Engineer: The target is a bacterial FeoA domain protein, from a family associated with ferrous iron uptake. Its sequence is: MSLTDVQGGKRVRFVAVDGGRVLQGRLAALGLVPGAEIQVVQNEGRGPVILSVGSSRMALGRGMADKILVI

The starting antibody Fv, numbered sequentially along each chain, is: VH: QVQLVQSGGEVKKPGASVKVSCKASGYTFTIDAYSWVRQAPGQGLEWMGWIDPKRGTYNYEQKFQGRVTMTTDTSTGTAYMELRSLTSDDTAVYYCARAYYAEVPGGFVLLMDVWGQGTTVTVSS VL: DIQLTQSPDSLAVSLGERATINCKSSQSLYHPDLEADLLAWYQQKPGQPPKLLIYWASTRYSGVPDRFSGSGSGTDFTLTISSLQAEDVAVYYCQQSLLEPFTFGGGTKVDIK

Folding the sequences together gives this model.
């Protein structure tokens, strides 16, 4: 499923990004690599999505979050 | 409940220093950063800088460089701001605020969502 | 540094009427990767610390009444109180968080007419 489909408070795992290697590299620099556990901290259906990955918190725009596949 | 409780008000003479404390409770201290903001009597809000206890990083507004030091004590969950070489222009209420820190591509963002009650510092002869 | 100019400096609004506060930035506050404008609004009542109302230009912070809304993009932003209540008498500040130093606007005092 897309990361934007995940309700706040849920935990999922990063599978892949639907994008080119530049986008993949930018996400990997933030710690979003295959198998990474993601806690969705906030997703209000609009505006940026807030995540927790490892010990870091990050925010992603919905366009970018929509390209992230999780399980 | 998430709270920031600051140390009590202080009266200082010009040339002295002040160190204001800000104790966090109700959450894990190291998850977030801490901003300091001051407000002179009858004036607006002035951002002073921030510190991130997890990463050990900080940044100060240019006018305070060299006069301010922001530190943290993770064992007590307390942030500190010390302002040196005080003048009467430093008379203000000093606030700490939790800077809800999030990384973004190319940088980070901060949201100051929880504020301490403020500490009045009066600098007079 | 990014400068924020608020207008008006003060306004008086009858109870139940709309209050409108503007904030203009010296440069765009849009963050392309977040697809959001990094502008926040705070309320400060006399003798109290500021309270976060709105962040990312239009997202209402938890617990903030629906009568508070934020709008705008780029350099021009608006805080609207759709039906002013007595407890809304305060000074309102905008703040940008795109570039350090994270500057505040000068404030807008809202009173009951």
């Amino acid at each position: 499923m897309s990361l934007t489909d995940v309700q706040g408070g849920k935990r999922v795992r990063f599978v892949a990004v639907d994008g080119g290697r530049v986008l993949q590299g930018r996400l990997a620099a933030l710690g979003l690599v295959p198998g990474a556990e993601i806690q969705v901290v906030q997703n209000e259906g609009r505006g940026p999505v807030i995540l927790s990955v490892g010990s870091s918190r990050m925010a992603l725009g919905r366009g970018m979050a929509d390209k992230i596949l999780v399980i | 409940q998430v709270q920031l409780v600051q140390s009590g008000g202080e009266v200082k003479k010009p040339g002295a220093s002040v160190k204001v404390s800000c104790k966090a409770s109700g959450y894990t201290f190291t998850i977030d950063a801490y901003s300091w903001v001051r407000q002179a009597p009858g004036q607006g809000l002035e951002w002073m800088g921030w510190i991130d206890p997890k990463r050990g990083t900080y940044n100060y507004e240019q006018k305070f460089q060299g006069r301010v030091t922001m530190t943290t004590d993770t064992s007590t969950g307390t942030a500190y701001m010390e302002l040196r070489s005080l003048t009467s222009d430093d008379t203000a209420v000093y606030y700490c605020a939790r800077a809800y820190y999030a990384e973004v591509p190319g940088g980070f963002v901060l949201l100051m969502d929880v504020w301490g009650q403020g500490t009045t510092v009066t600098v007079s002869s | 540094d990014i400068q924020l100019t608020q207008s008006p400096d003060s306004l008086a609004v009858s109870l139940g009427e709309r209050a409108t506060i503007n904030c203009k930035s010296s440069q765009s506050l849009y963050h392309p990767d977040l697809e959001a404008d990094l502008l926040a609004w705070y309320q400060q009542k006399p003798g109290q610390p500021p309270k976060l109302l709105i962040y990312w230009a239009s997202t209402r912070y938890s617990g903030v009444p629906d009568r508070f809304s934020g709008s705008g993009s780029g350099t021009d932003f608006t805080l609207t109180i759709s039906s002013l209540q007595a407890e809304d008498v305060a000074v309102y500040y905008c703040q940008q968080s795109l570039l350090e130093p994270f500057t505040f606007g000068g404030g807008t005092k809202v009173d009951i007419k």

Which site does it cover?

Analyst: It covers target strands carrying Ile50 and Arg57 through Leu60, with helical residues Arg26, Leu30 and Met64 alongside. CDR-H3 pairs its backbone with Arg57 and Ala59, while VL reaches Gln42, Pro48 and Gly61. Residues without a VH or VL label belong to the target. Every structure and binding effect here is a prediction, and nothing is measured.

Engineer: Each candidate is made from the incumbent, the best design so far, and compared with it. What does VH arginine 55 to leucine do in CDR-H2?

Analyst: It underperforms badly in silico, so the starting design stays. The arginine has no steady target contact, yet with leucine the model cannot place the antibody reliably. The contacts don't explain this.

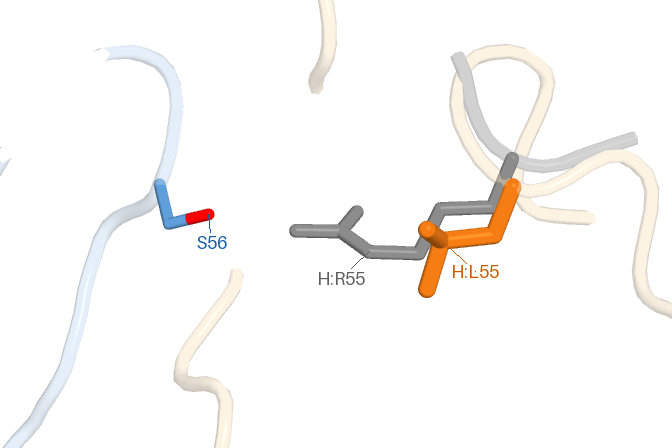
VH arginine 55 to leucine, overlaid on the incumbent's pose near Ser56, with the old side chain gray, the new one orange and the target blue. Here and below, any dashes link polar atoms that lie close in one sampled model; the text counts only contacts that most of the models share.

Engineer: What about VH glutamate 103 to lysine, in CDR-H3?

Analyst: The modelled interaction gets stronger, and this becomes the incumbent. Lysine keeps the backbone hydrogen bonds with Arg57 and Ala59 and the packing against Met58, and it also reaches Leu30. Its longer hydrocarbon stem probably suits that nonpolar surface while leaving the charged tip room to escape.

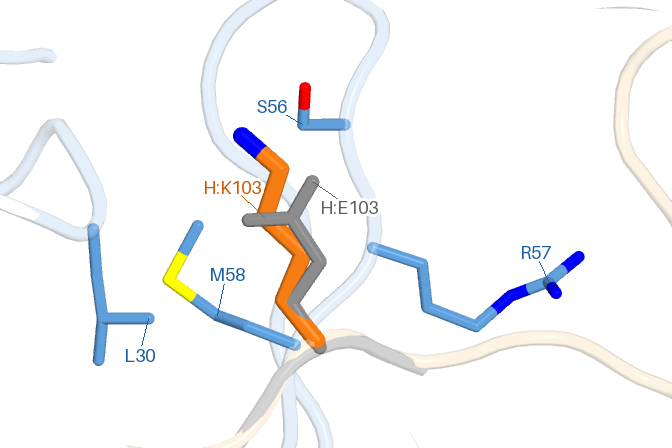
VH glutamate 103 to lysine, with Leu30, Ser56, Arg57 and Met58.

Engineer: And VH tyrosine 100 to histidine, in the same loop?

Analyst: That is expected to reduce affinity sharply. Like tyrosine, histidine hydrogen-bonds to Arg57 and rests against it, but farther along VH Pro105 loses Leu60. The smaller ring may support the loop less well, though the contacts hardly account for so large a drop.

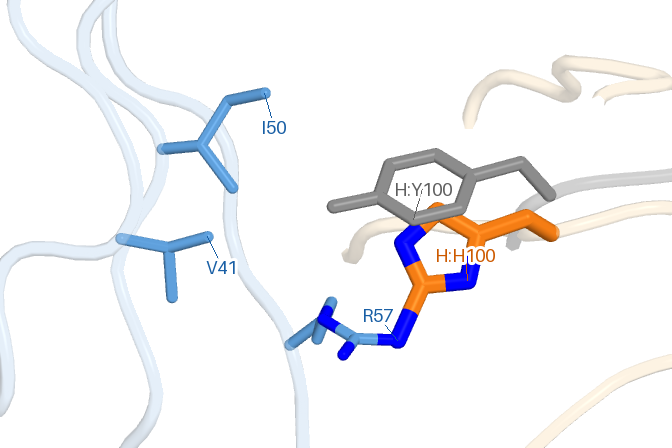
VH tyrosine 100 to histidine, with Val41, Ile50 and Arg57.

Engineer: How does VL tyrosine 55 to glutamate, in the framework, fare?

Analyst: It is less likely to bind, by the model. Tyrosine hydrogen-bonds to Gln42, which the shorter glutamate only grazes. VH Tyr100 picks up Ile50, but VL Trp56 loses it and VH Pro105 loses Leu60. The tyrosine's reach seems useful at this edge.

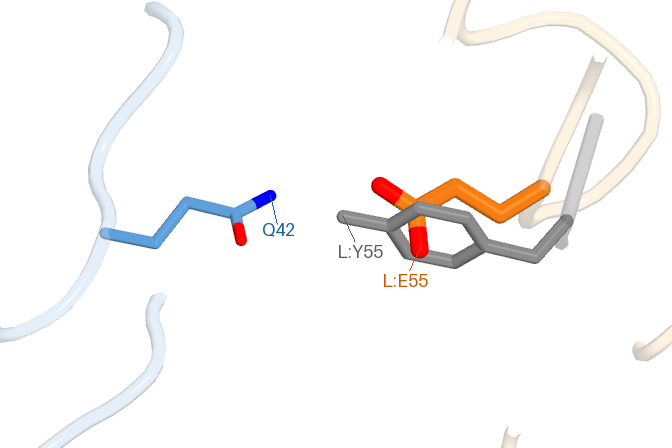
VL tyrosine 55 to glutamate, with Gln42.

Engineer: Suppose we combine VH tyrosine 100 to tryptophan, tyrosine 101 to tryptophan and valine 104 to leucine with VL glutamate 35 to isoleucine.

Analyst: The candidate underperforms by a wide margin in silico, with no dependable pose. In the incumbent, both tyrosines hydrogen-bond to Arg57, the valine lies against Ala59, and the CDR-L1 glutamate bonds to the Gly63 backbone. Added bulk might crowd CDR-H3, and isoleucine has no polar side chain to offer, but no single mutation can be blamed.

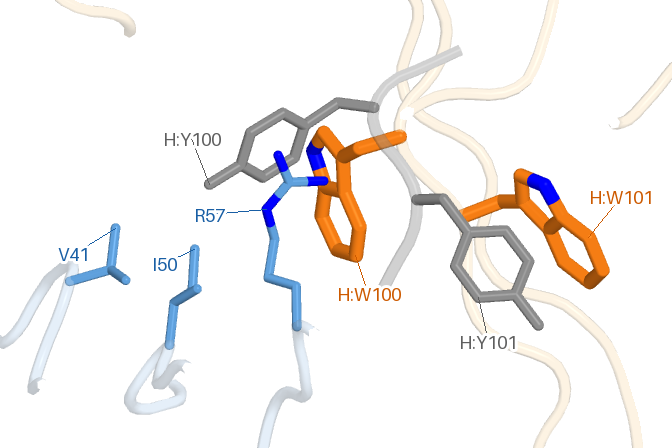
VH tyrosines 100 and 101 to tryptophan, overlaid on the incumbent's pose with Val41, Ile50 and Arg57.

Engineer: What happens with VH lysine 103 to aspartate?

Analyst: The modelled interaction gets much weaker. The packing on Leu30 and Met58 and the backbone pairing vanish, leaving a faint touch on Ala59. Arg57 also loses its salt bridge with VH Asp32 and its bond to VH Tyr101. Since glutamate supports the pairing, negative charge alone is an unlikely cause. Aspartate is probably too short, and it is generally a poor strand former.

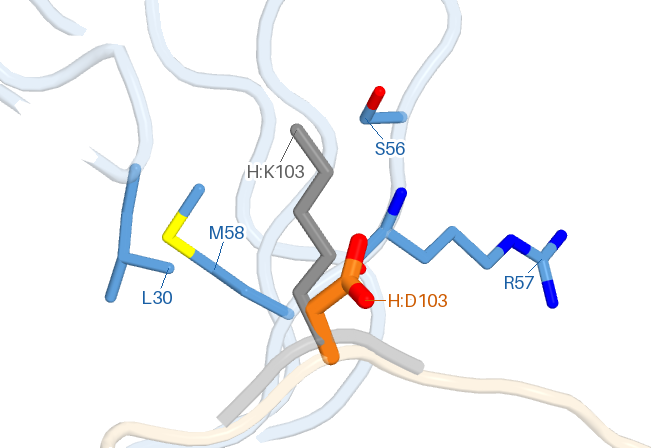
VH lysine 103 to aspartate, with Leu30, Ser56, Arg57 and Met58.

Engineer: And VH tyrosine 100 to asparagine?

Analyst: By the model, it is far less likely to bind. Asparagine keeps a hydrogen bond to Arg57 but no longer packs against it. VH Tyr101 loses its bond to Arg57, and VH Pro105 loses Leu60. Together with histidine, this suggests that hydrogen bonding is insufficient without tyrosine's broad ring.

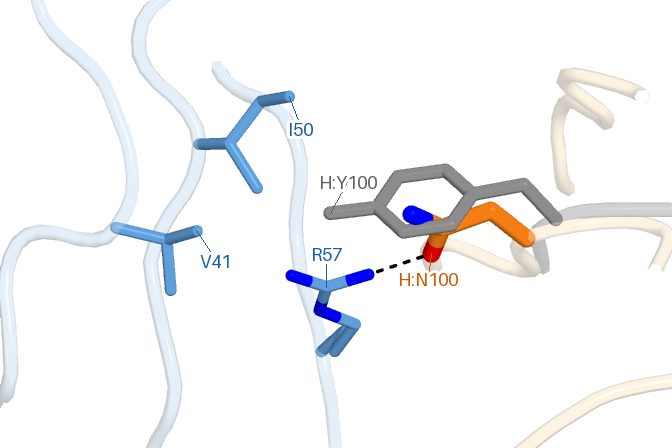
VH tyrosine 100 to asparagine, with Val41, Ile50 and Arg57.

Engineer: Next door, what does VH tyrosine 101 to glutamate do?

Analyst: It is expected to reduce affinity. The hydrogen bond to Arg57 comes from this residue's backbone and survives, but glutamate forms no salt bridge with the arginine. VH Pro105 slips off Leu60, so the effect may be indirect, through loop shape.

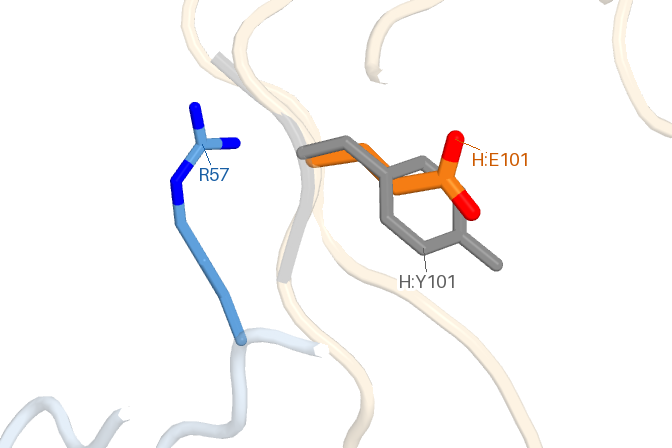
VH tyrosine 101 to glutamate, with Arg57.

Engineer: How about VH proline 105 to arginine, also in CDR-H3?

Analyst: This one underperforms heavily in silico. Proline nestles against Leu30, Leu60 and Met64. Arginine abandons that hydrophobic patch and lies against Arg26, where the positive charges probably repel. VH Tyr100 also loses its hydrogen bond to Arg57, and new packing by VH Ala102 on Ala59 and VL Tyr55 on Gln42 does not compensate.

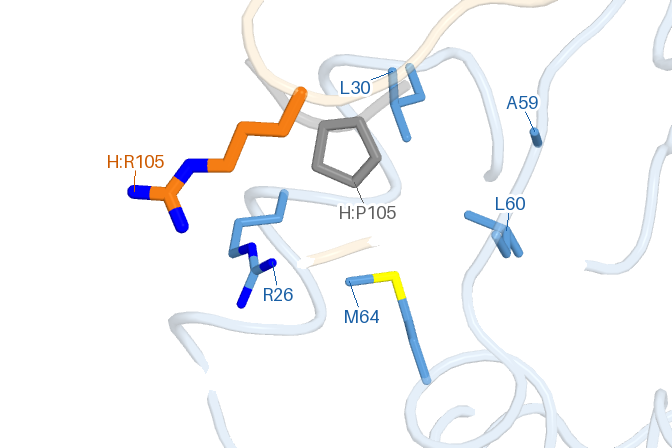
VH proline 105 to arginine, with Arg26, Leu30, Ala59, Leu60 and Met64.

Engineer: Take VH aspartate 32 to glycine and proline 105 to serine, together with VL leucine 34 to phenylalanine and tyrosine 55 to phenylalanine.

Analyst: A steep reduction in affinity is expected, and the model settles on no trustworthy arrangement. The mutations remove the CDR-H1 carboxylate that pairs with Arg57, the proline on the hydrophobic patch and the hydroxyl that can bond to Gln42. They also enlarge the CDR-L1 residue lying on Pro48, Ala59 and Leu60. Their separate effects are unknown.

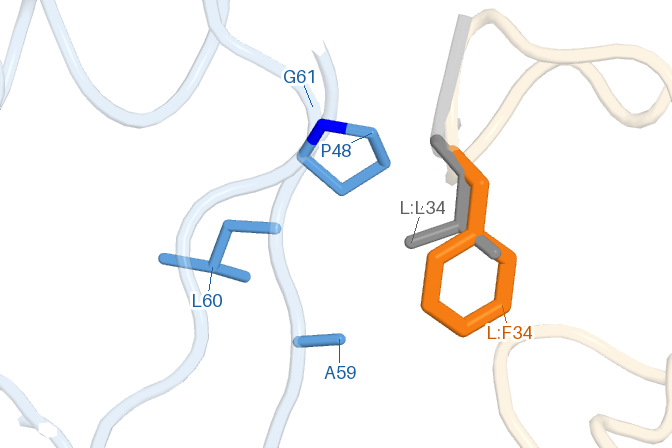
VL leucine 34 to phenylalanine, overlaid on the incumbent's pose with Pro48, Ala59, Leu60 and Gly61.

Engineer: What about VH tyrosine 101 to threonine?

Analyst: The modelled interaction gets weaker. As with glutamate, the backbone bond to Arg57 holds while VH Pro105 loses Leu60. Two different replacements giving the same pattern suggests that the tyrosine ring helps organize CDR-H3.

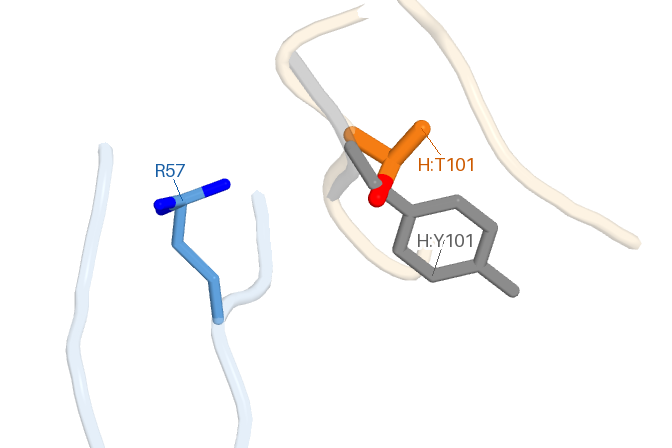
VH tyrosine 101 to threonine, with Arg57.

Engineer: And VL leucine 34 to threonine, in CDR-L1?

Analyst: Binding becomes much less likely, by the model. Threonine still meets Pro48 and Ala59 but falls short of Leu60. VH Pro105 gains Arg26 and VL Glu35 gains Gly61, without making up the difference. A smaller, more polar side chain probably leaves this nonpolar surface poorly covered.

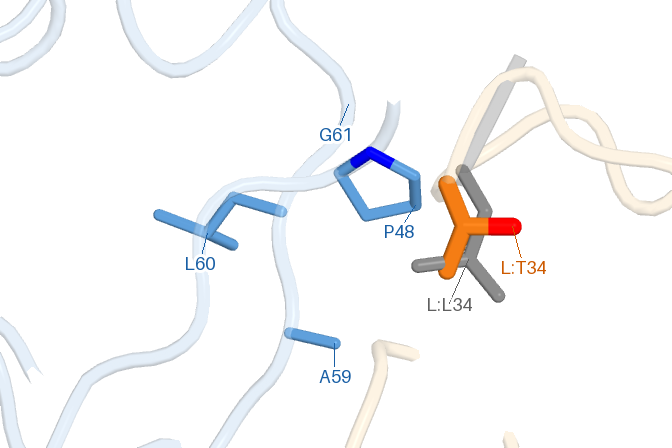
VL leucine 34 to threonine, with Pro48, Ala59, Leu60 and Gly61.

Engineer: Consider VH lysine 103 to tryptophan and proline 105 to isoleucine, plus VL aspartate 33 to tyrosine and threonine 59 to serine.

Analyst: The combination underperforms in silico, so the VH Lys103 design remains the incumbent. Tryptophan keeps the backbone pairing and Leu30 but loses Met58, and isoleucine retains only Met64. In CDR-L1, tyrosine trades the Arg26 salt bridge for a hydrogen bond, while the CDR-L2 serine gives up a glancing contact with Gln42. VL Glu35 gains Gly61, but VL Leu34 loses Leu60. Thinner hydrophobic packing is a plausible cause, though no mutation is isolated.

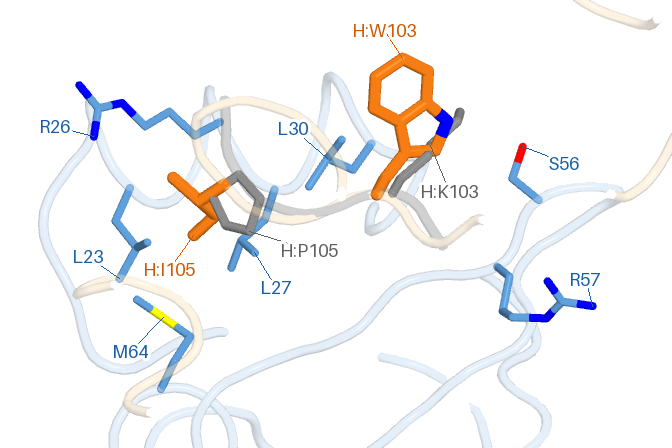
VH lysine 103 to tryptophan and proline 105 to isoleucine, with Arg26, Leu30, Arg57 and Met64.

Engineer: What does VH valine 104 to glutamate do?

Analyst: The modelled interaction weakens greatly. Valine sits against Ala59, which glutamate merely brushes. VL Asp33 loses both Arg26 and Gly61, and VH Tyr101 loses Arg57, despite new contacts from VH Tyr100 to Ile50 and VL Ser58 to Arg46. A charge beside this nonpolar surface probably unsettles the neighbouring loops.

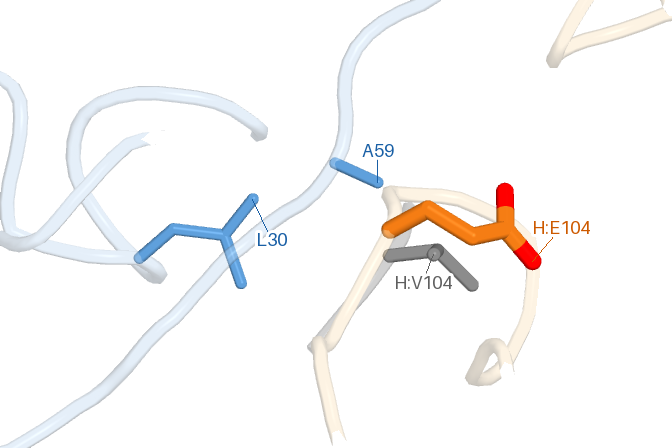
VH valine 104 to glutamate, with Leu30 and Ala59.

Engineer: How does VH alanine 102 to leucine, in CDR-H3, fare?

Analyst: It is expected to enhance affinity greatly, and it becomes the incumbent. Alanine touches Arg57 and Met58, and leucine extends that to Ile50 and Ala59, apparently filling spare hydrophobic space across the strands. VH Ile31 now packs against Arg57, and VL Ser58 hydrogen-bonds to Arg46. In exchange, VH Lys54 loses its bond to Ser55 and VH Val104 eases off Ala59.

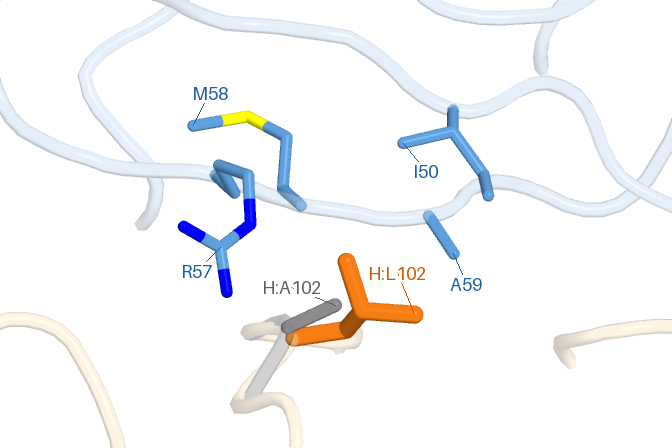
VH alanine 102 to leucine, with Ile50, Arg57, Met58 and Ala59.

Engineer: What about VH isoleucine 31 to methionine, valine 104 to threonine, proline 105 to leucine and leucine 111 to isoleucine together?

Analyst: This candidate outperforms the incumbent in silico and replaces it. VH Leu105 keeps Met64 and exchanges Leu30 and Leu60 for Arg26 and Leu27. Its backbone also hydrogen-bonds to Arg26, possibly because leucine has the amide hydrogen that proline lacks. VH Met31 maintains the CDR-H1 packing on Arg57, VH Thr104 skims Leu30 and Ala59 as valine does, and position 111 stays without steady contact. VL Asp33 loses its Arg26 salt bridge. The clearest local change is at 105, but the credit belongs to the set.

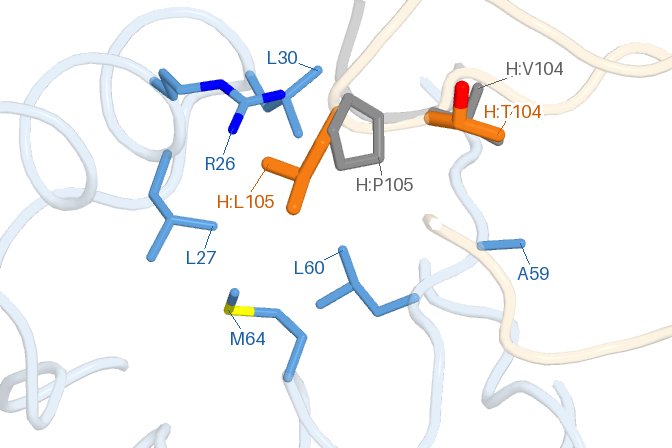
VH proline 105 to leucine and valine 104 to threonine, with Arg26, Leu27, Leu30, Ala59, Leu60 and Met64.

Engineer: Which design is best overall?

Analyst: That one, carrying VH Met31, Leu102, Lys103, Thr104, Leu105 and Ile111 with VL unchanged. It far outperforms the start in silico, and its interface is modelled with confidence. Its sequence is: VH: QVQLVQSGGEVKKPGASVKVSCKASGYTFTMDAYSWVRQAPGQGLEWMGWIDPKRGTYNYEQKFQGRVTMTTDTSTGTAYMELRSLTSDDTAVYYCARAYYLKTLGGFVLIMDVWGQGTTVTVSS VL: DIQLTQSPDSLAVSLGERATINCKSSQSLYHPDLEADLLAWYQQKPGQPPKLLIYWASTRYSGVPDRFSGSGSGTDFTLTISSLQAEDVAVYYCQQSLLEPFTFGGGTKVDIK

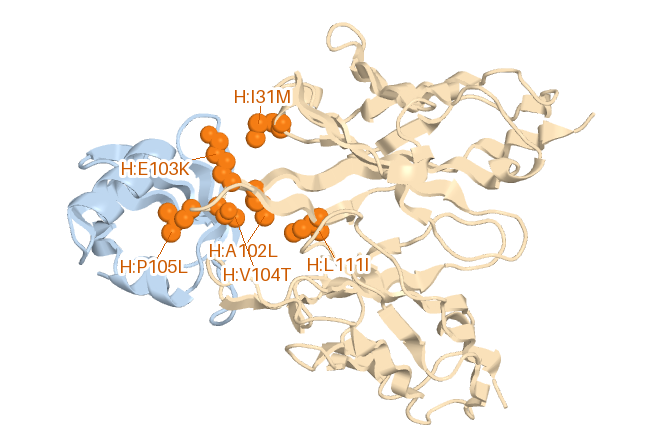
The whole final complex, with the target pale blue, the binder pale orange and side chains that differ from the start as orange spheres.

Engineer: So what does this target want from a binder?

Analyst: The predictions favor CDR-H3 backbone pairing with Arg57 and Ala59, surrounded by well-fitted nonpolar packing. The clearest gain comes from leucine at VH 102, spanning Ile50 and Arg57 through Ala59. VH 103 favors lysine, whose long stem covers Leu30 and Met58, and VH 105 suits proline or, within the final combination, leucine near Met64. Around Arg57, the best design keeps VH Asp32, Tyr100 and Tyr101. VL 34 favors leucine reaching Leu60, and VL 55 favors tyrosine reaching Gln42.

The predictions disfavor shrinking those tyrosines or VL Leu34, putting aspartate at VH 103 or glutamate at VH 104, and placing arginine at VH 105 beside Arg26. They also favor keeping VH Arg55, a reminder that a residue without steady target contact is not necessarily free to change.